A nanobody against a DUF3168 domain-containing protein

How do you cover a patch of protein that is oily and charged at once? Our site, on a DUF3168 domain-containing protein from Burkholderiales, sets aromatic and aliphatic side chains among acids and bases. A binder has to bury the former while leaving the latter with water or a suitable partner.

Here is the target: MSIQNQLFTLLSGGATLAGARIYPLTAPDGVVRPYITYQRIFSNSENVLSGSTNLFNTRMQIDMYALIYFDAISLAAQVDSLMSSWIVQNVSLLSRDFYEDAVKLFRVSVDYSIWH

And here is the starting nanobody: QVQLQESGGGLVQAGGSLRLSCAASGSSFSFSFAGWYRQAPGKQREFVAISNSRSAVYAGSVKGRFTISRDNAKNTVYLQMNSLEPEDTAVYYCNVFVDEKEYWGQGTQVTVSA

The two are predicted to dock like this:
């Protein structure tokens, strides 16, 4: 199971404000709010002097979209709780808040470093 | 335990100004977020402005015309609306967060005539 599919399973099963509205890259037009998107920014294999470890580090961007600012903030907190309790080792690296005027949605964007 | 009362709405001609007020009772504002949203008939509720104690963010359609402010001594949040256009016609709602709880006002009607 890919790390993307494992992340989808974690987020969609977590009973967040987004429910099962978890999409790779972009959401469908007209999607009910709030929702989440995710995308891989990059993935690196970990190597040591003795060779490859078969361990990957993936930078994943998770975006929380909502009509109301505090719904986006609450959703981001719910995602952070799920990521923190996840058996897959990870850490949040940075967070940014935006208002996407073209679609009239708040976006909270969090990058995670995930080891798998 | 926090109640919000909006006031200052009404009918105004295009190009005019209004100042909306949102007075909170039951507690004082400190570093909480406060904002304004609006809803026109047949449309989704949309963001207008939000602020904390240090900065404010505006929707693109109102940037440069509207200014959010607050008076902490009076527990009041304001929206100064200048250069009003008919497209600004809507019910305006105050929204605040106090101690991680969200509160909404009942709304005040703003009508901008051509």
């Amino acid at each position: 199971m890919s790390i993307q599919n494992q992340l989808f399973t974690l987020l969609s099963g977590g009973a967040t404000l987004a429910g099962a509205r978890i999409y790779p890259l972009t959401a469908p037009d007209g999607v009910v709010r709030p929702y989440i998107t995710y995308q891989r920014i990059f993935s690196n294999s970990e190597n040591v002097l003795s060779g490859s470890t078969n361990l990957f580090n993936t930078r994943m961007q998770i975006d929380m979209y909502a009509l109301i600012y505090f719904d986006a903030i609450s959703l981001a907190a719910q995602v952070d709780s799920l990521m923190s309790s996840w058996i897959v080792q990870n850490v949040s690296l940075l967070s940014r808040d935006f208002y996407e005027d073209a679609v009239k949605l708040f976006r909270v964007s969090v990058d995670y470093s995930i080891w798998h | 335990q926090v109640q919000l009362q909006e006031s200052g709405g009404g009918l105004v001609q295009a190009g005019g100004s209004l100042r909306l007020s949102c007075a909170a009772s039951g507690s004082s504002f400190s570093f909480s977020f406060a904002g304004w949203y609006r809803q026109a008939p047949g449309k989704q509720r949309e963001f207008v402005a939000i602020s904390n104690s240090r900065s404010a963010v505006y929707a693109g359609s109102v940037k440069g015309r509207f200014t959010i402010s607050r008076d902490n001594a009076k527990n009041t949040v304001y929206l100064q609306m200048n250069s009003l256009e008919p497209e600004d016609t809507a019910v305006y709602y105050c929204n605040v967060f106090v101690d991680e709880k969200e509160y909404w006002g009942q709304g005040t009607q703003v009508t901008v005539s051509a």

Every structure and every effect on binding that we discuss is a computational judgment of a modelled interface, and none is measured. Numbering runs sequentially along each chain, with no antibody scheme.

The target offers helical Y69, F70 and D71, strand residues Y99, K104 and F106, and loop residues R33, L67, I68 and D101. The nanobody starts out leaning heavily on its framework. Its Y37 touches target I68 and F106 and hydrogen bonds to the backbone of Y69, its F47 lies against target Y99 and F106, and its W104 meets target I68. Around these, binder Q44 hydrogen bonds to target R33, binder E46 forms a salt bridge with target K104, and the backbone of binder G60 hydrogen bonds to target D101.

Each step makes substitutions in the nanobody and compares the result with the parent, meaning the best design so far.

Step 1. Against the starting parent, E100K with E102Q likely wins on binding. Both lie in CDR3, where position 100 has no steady contact before or after. Binder E102 sits near target D71, acid beside acid, whereas Q102 hydrogen bonds to D71 and rests against target F70. Binder I50 also gains contact with F70. Trading repulsion for a hydrogen bond is the plausible reason, though the substitutions arrive together. We carry both forward.

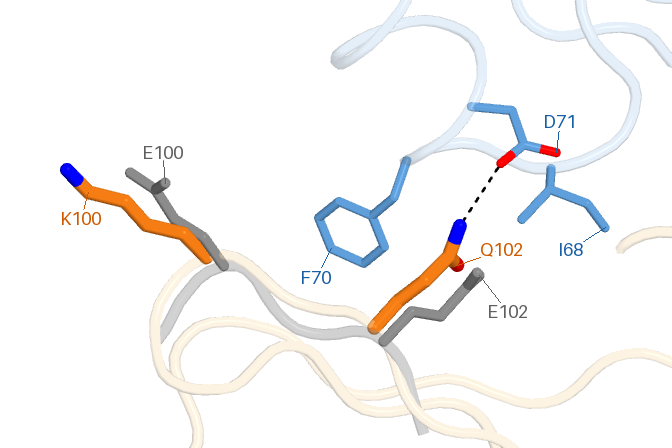
E102Q and E100K near target I68, F70 and D71, with old side chains in gray, new ones in orange and target residues in blue. Here and below, any dashes link polar atoms that lie close in one sampled model; some don't hold up in repeat predictions, and the text doesn't count them.

Step 2. Basically, F33Y with Q102D pushes predicted binding far downward. In the parent, F33 in CDR1 touches target F70 and Q102 bonds to target D71. The variant cannot be placed reliably, so we have no new contacts to read. Returning an acid to the neighborhood of D71 is a reasonable suspect, but the added hydroxyl is not tested separately.

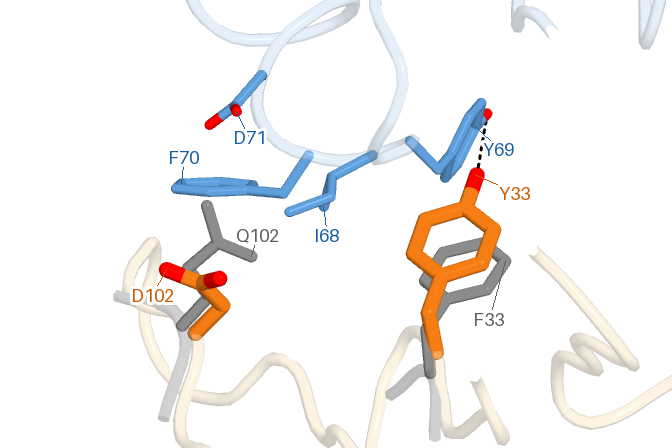
Q102D and F33Y with target I68, Y69, F70 and D71.

Step 3. In the model, I50D with A59H renders the binder much less sticky toward the target. Both are in CDR2, where I50 lies against target Y69 and F70, and A59 grazes target Y99 and D101. No convincing arrangement emerges. An aspartate against aromatic rings may give up water for little return, and histidine may crowd the alanine's spot.

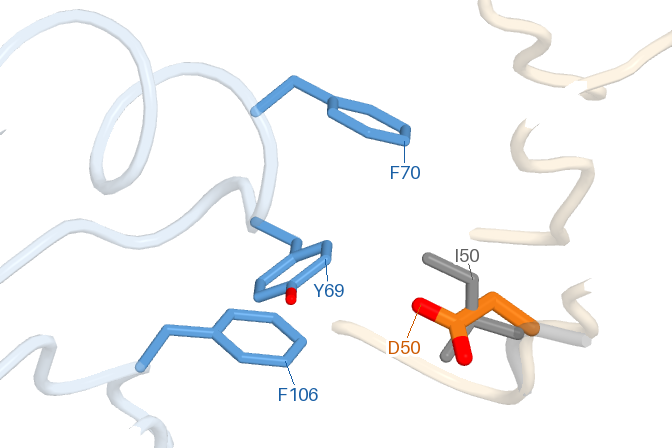
I50D laid onto the earlier design's pose, with target Y69, F70 and F106.

Step 4. Assuming the binder acquires N95L and F97M, we expect a far less stable complex. In the parent's CDR3, N95 only brushes target I68 and F70, while F97 sits against F70. Both replacements are hydrophobic, yet the variant finds no dependable position. Apparently an oily side chain is not enough, even near an oily patch.

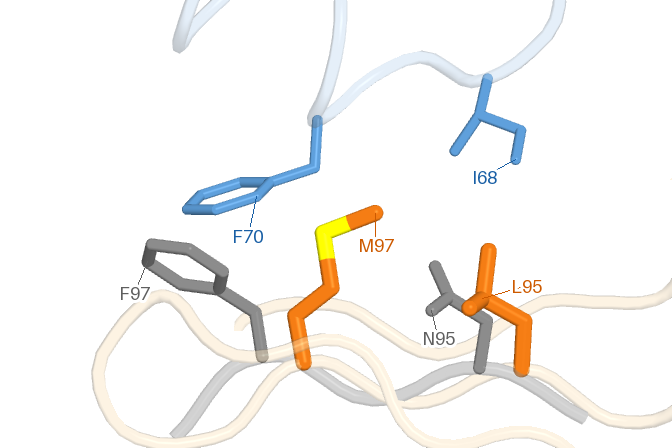
F97M and N95L with target I68 and F70.

Step 5. Against the parent, I50W with A59P likely loses heavily on binding. Again we cannot say where the binder sits. Tryptophan may be too bulky for the place I50 fills beside target Y69 and F70, and proline may strain the backbone near target Y99 and D101. Either could be responsible.

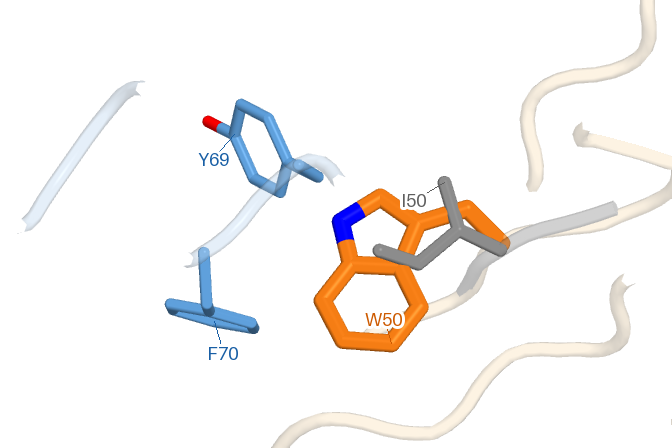
I50W with target Y69 and F70.

Step 6. S55G with Q102E pushes computed binding sharply downward. Binder S55, in CDR2, has no lasting contact to lose, but Q102 hydrogen bonds to target D71. The variant has no trustworthy placement. Glutamate has nearly the shape of glutamine, which points toward charge as the trouble, although glycine could also loosen CDR2.

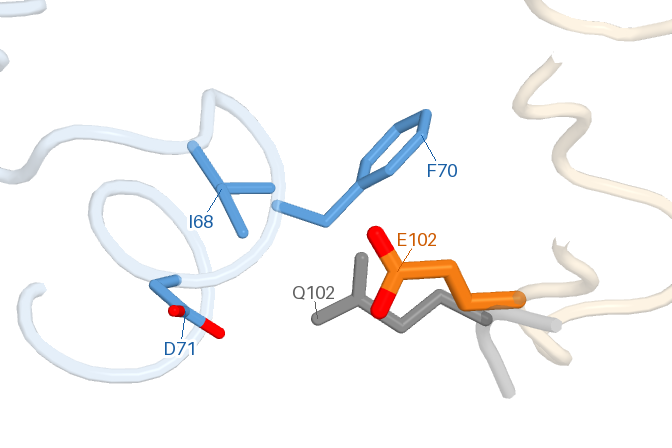
Q102E with target I68, F70 and D71.

Step 7. R54K with F97I is predicted to make the binder stickier. Position 54 in CDR2 stays out of steady contact, and I97 meets target F70 just as F97 does. Binder F33 and I50 actually lose their contacts with F70, so the contacts do not explain the gain. Perhaps a compact, branched side chain fits better at 97. This pair joins the parent.

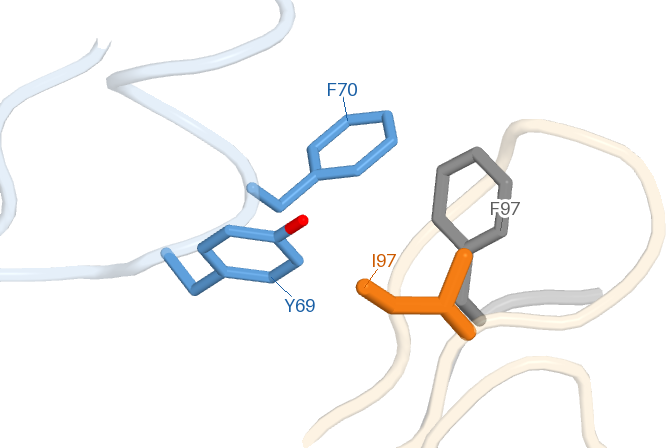
F97I with target Y69 and F70.

Step 8. With I97F and Q102E on board, the modelled complex becomes far less stable. Both positions still touch target F70, but the hydrogen bond to target D71 gives way to two negative charges close together. That supports our electrostatic reading of position 102, though the restored phenylalanine may share the cost.

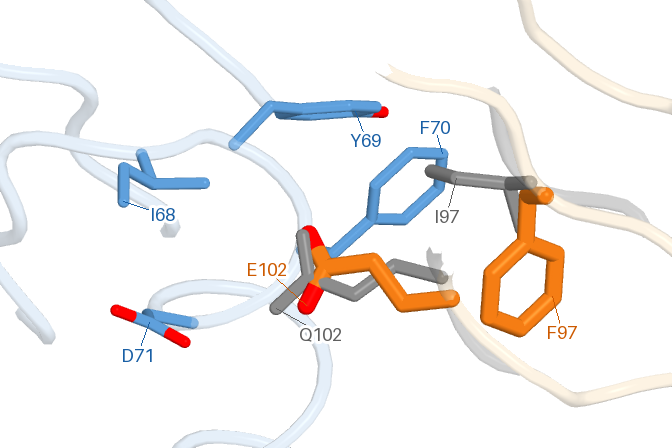
Q102E and I97F with target I68, Y69, F70 and D71.

Step 9. Against the parent, I97L with K101G likely loses on binding. Leucine keeps the contact with target F70, and CDR3 position 101 only skims that ring as either lysine or glycine. The contacts offer no explanation. A change in the shape or flexibility of the loop is possible.

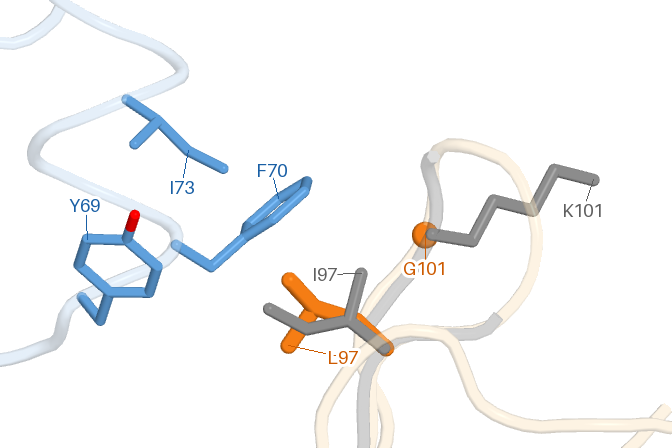
I97L and K101G with target Y69, F70 and I73.

Step 10. Basically, S32D with V57F pushes predicted binding upward. Position 32 in CDR1 makes no steady contact either way. Binder V57, in CDR2, has none either, but F57 reaches target Y99, which binder F47 already touches. Extra aromatic packing is the natural inference, although we cannot exclude help from D32. We keep both.

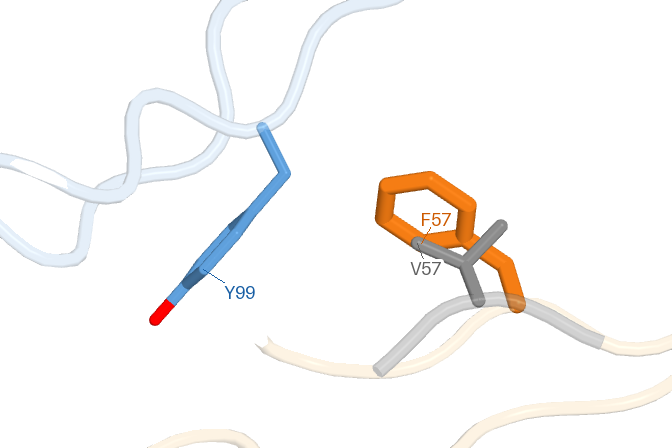
V57F with target Y99.

Step 11. By prediction, F33E with K100L leaves the binder far less sticky. In this parent, F33 rests against target Y69, and K100 just reaches target F70. The variant does not settle anywhere convincing. Replacing a ring with a carboxylate beside Y69 probably hurts, and losing the lysine's charge may contribute.

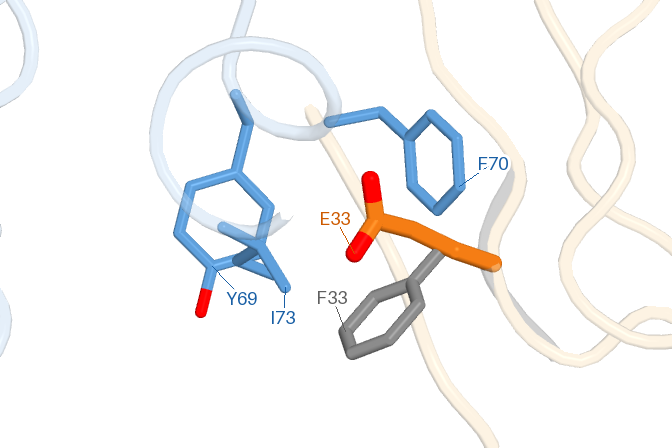
F33E laid onto the earlier design's pose, with target Y69, F70 and I73.

Step 12. If the binder takes I50V and A59I, the complex should be much less stable, according to the model. V50 still touches target Y69, I59 now presses against target Y99, and binder F33 gains target I73. But binder E46 loses its salt bridge and packing with target K104, and binder Y37 loses target F106. A larger residue at 59 may lever the framework away, or the smaller valine may let it shift.

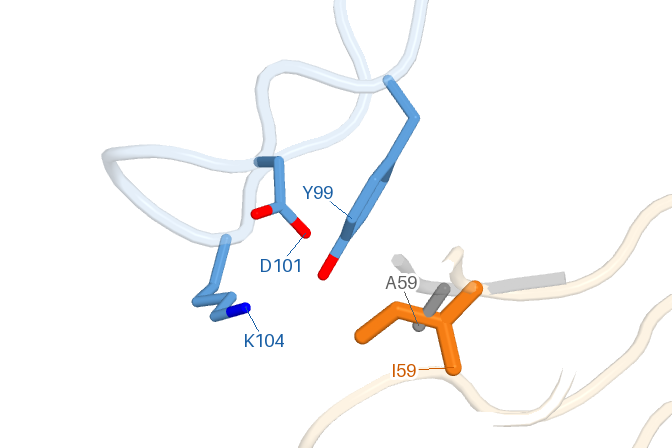
A59I with target Y99, D101 and K104.

Step 13. Compared with the parent, F33E with F57L likely loses by a wide margin. The rings that meet target Y69 and Y99 are gone, and the binder adopts a different pose. Its E33 hydrogen bonds to target S113 and W115, while its L57 lies among target N44, S45, E46, L55, F56, N57 and W115. A long roll of new contacts need not mean a better interface.

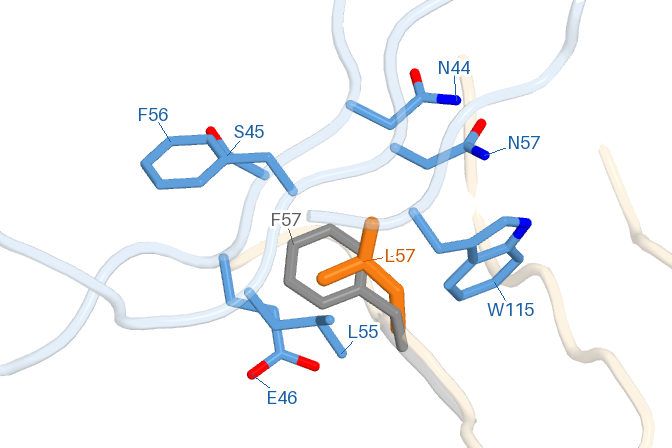
F57L, with the old binder laid onto the new pose, beside target N44, S45, E46, L55, F56, N57 and W115.

Step 14. A59K with I97P drives expected binding steeply down. You might imagine lysine reaching target D101, which A59 grazes, but no reliable complex appears to support that. Lysine may be too large here, and proline may distort CDR3 where I97 meets target F70.

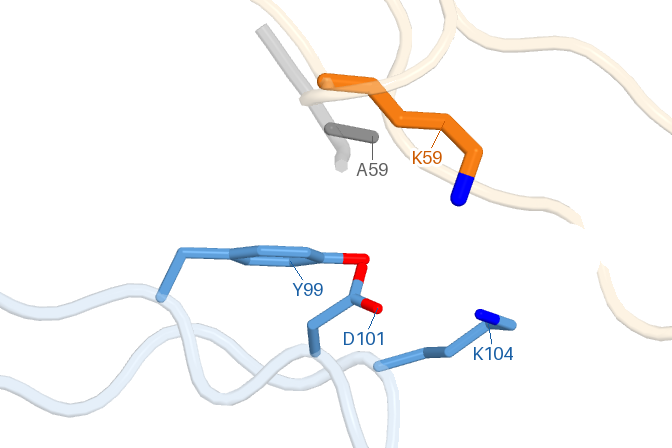
A59K with target Y99, D101 and K104.

Step 15. In the prediction, N95Q with K101G renders the binder about as sticky as before. Q95 brushes target I68 as N95 does, and G101 gives up a faint touch on target F70. Binder F33 moves from target Y69 to F70, binder I50 gains F70, and binder Y37 loses target F106. These changes may roughly cancel, and the parent stays.

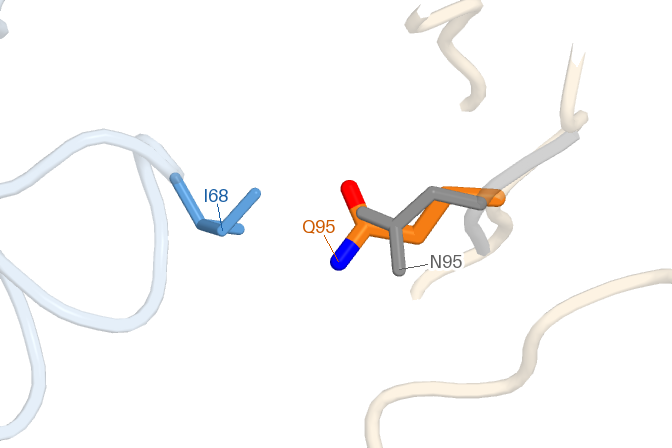
N95Q with target I68.

Step 16. Assuming the binder acquires F33R and F57M, the predicted complex is far less stable. Once more both rings go, from beside target Y69 and Y99, and this time the placement is uncertain. Flexible side chains may be poor stand-ins for flat aromatic faces, and a positive charge at 33 offers no evident rescue.

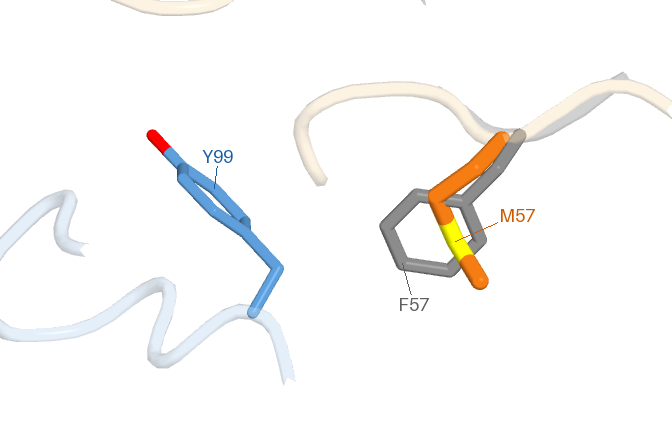
F57M laid onto the earlier design's pose, with target Y99.

Step 17. Against the parent, F33G with K101T likely loses on binding. G33 loses the contact with target Y69 and only skims F70, while T101 has no steady contact. Binder Y37 also lets go of target F106. The drop is milder than with the charged variants at 33, suggesting that a gap costs less than a charge, though the accompanying substitutions differ.

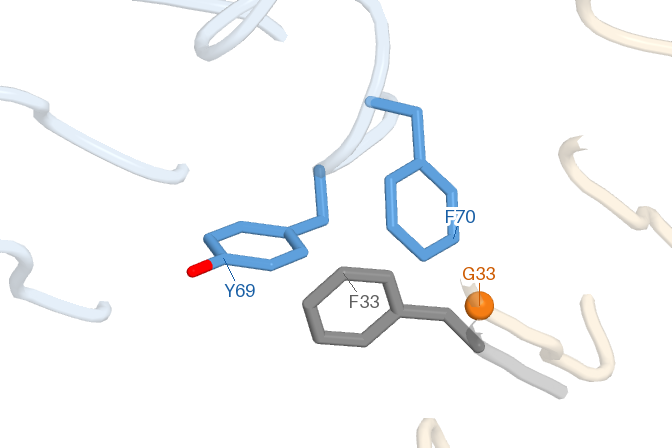
F33G with target Y69 and F70.

Step 18. Basically, F33Y with I97L moves predicted binding nowhere much. Y33 spreads over target Y69, F70 and I73, and L97 keeps F70. Binder N52 gains a hydrogen bond to target Y69, and binder F57 adds target D97 and F98. In exchange, binder Y37 loses target F106, and binder Q44 loses target R33 and L67. The parent stays. Tyrosine can evidently be accommodated at 33, which points further toward the aspartate in step 2.

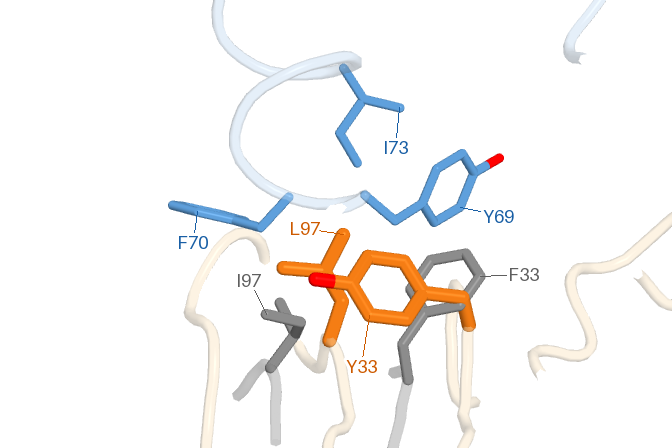
F33Y and I97L with target Y69, F70 and I73.

So the best design is the one from step 10, carrying S32D, R54K, V57F, F97I, E100K and E102Q. Its predicted binding is far better than the start's, and the modelled interface is moderately confident.

Here is its sequence: QVQLQESGGGLVQAGGSLRLSCAASGSSFSFDFAGWYRQAPGKQREFVAISNSKSAFYAGSVKGRFTISRDNAKNTVYLQMNSLEPEDTAVYYCNVIVDKKQYWGQGTQVTVSA

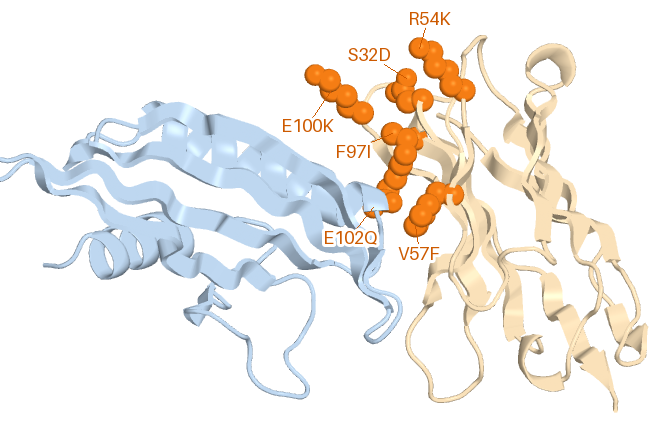
The whole final complex, with the target in pale blue, the binder in pale orange and the side chains that differ from the start as orange spheres.

What does this target want? The predictions favor a framework that stays seated, with binder Y37, F47 and W104 covering target I68, Y99 and F106. At the rim, they retain the polar links from binder Q44, E46 and G60 to target R33, K104 and D101. These framework positions are never varied, so their role is read from contacts alone.

In the binder's loops, the predictions favor an aromatic ring at 33 and isoleucine at 50 against target Y69, phenylalanine at 57 against target Y99, and a branched aliphatic residue, preferably isoleucine, at 97 against target F70. Position 102 does best with a neutral amide that can hydrogen bond to target D71, and position 59 with its small alanine.

Since every step changes two residues, each preference remains an inference. With that caution, the predictions argue against an acid at 102, charges at 33 or 50, extra bulk at 50 or 59, and proline at 59 or 97. They also show no reward for new loop contacts that come at the expense of the framework's hold.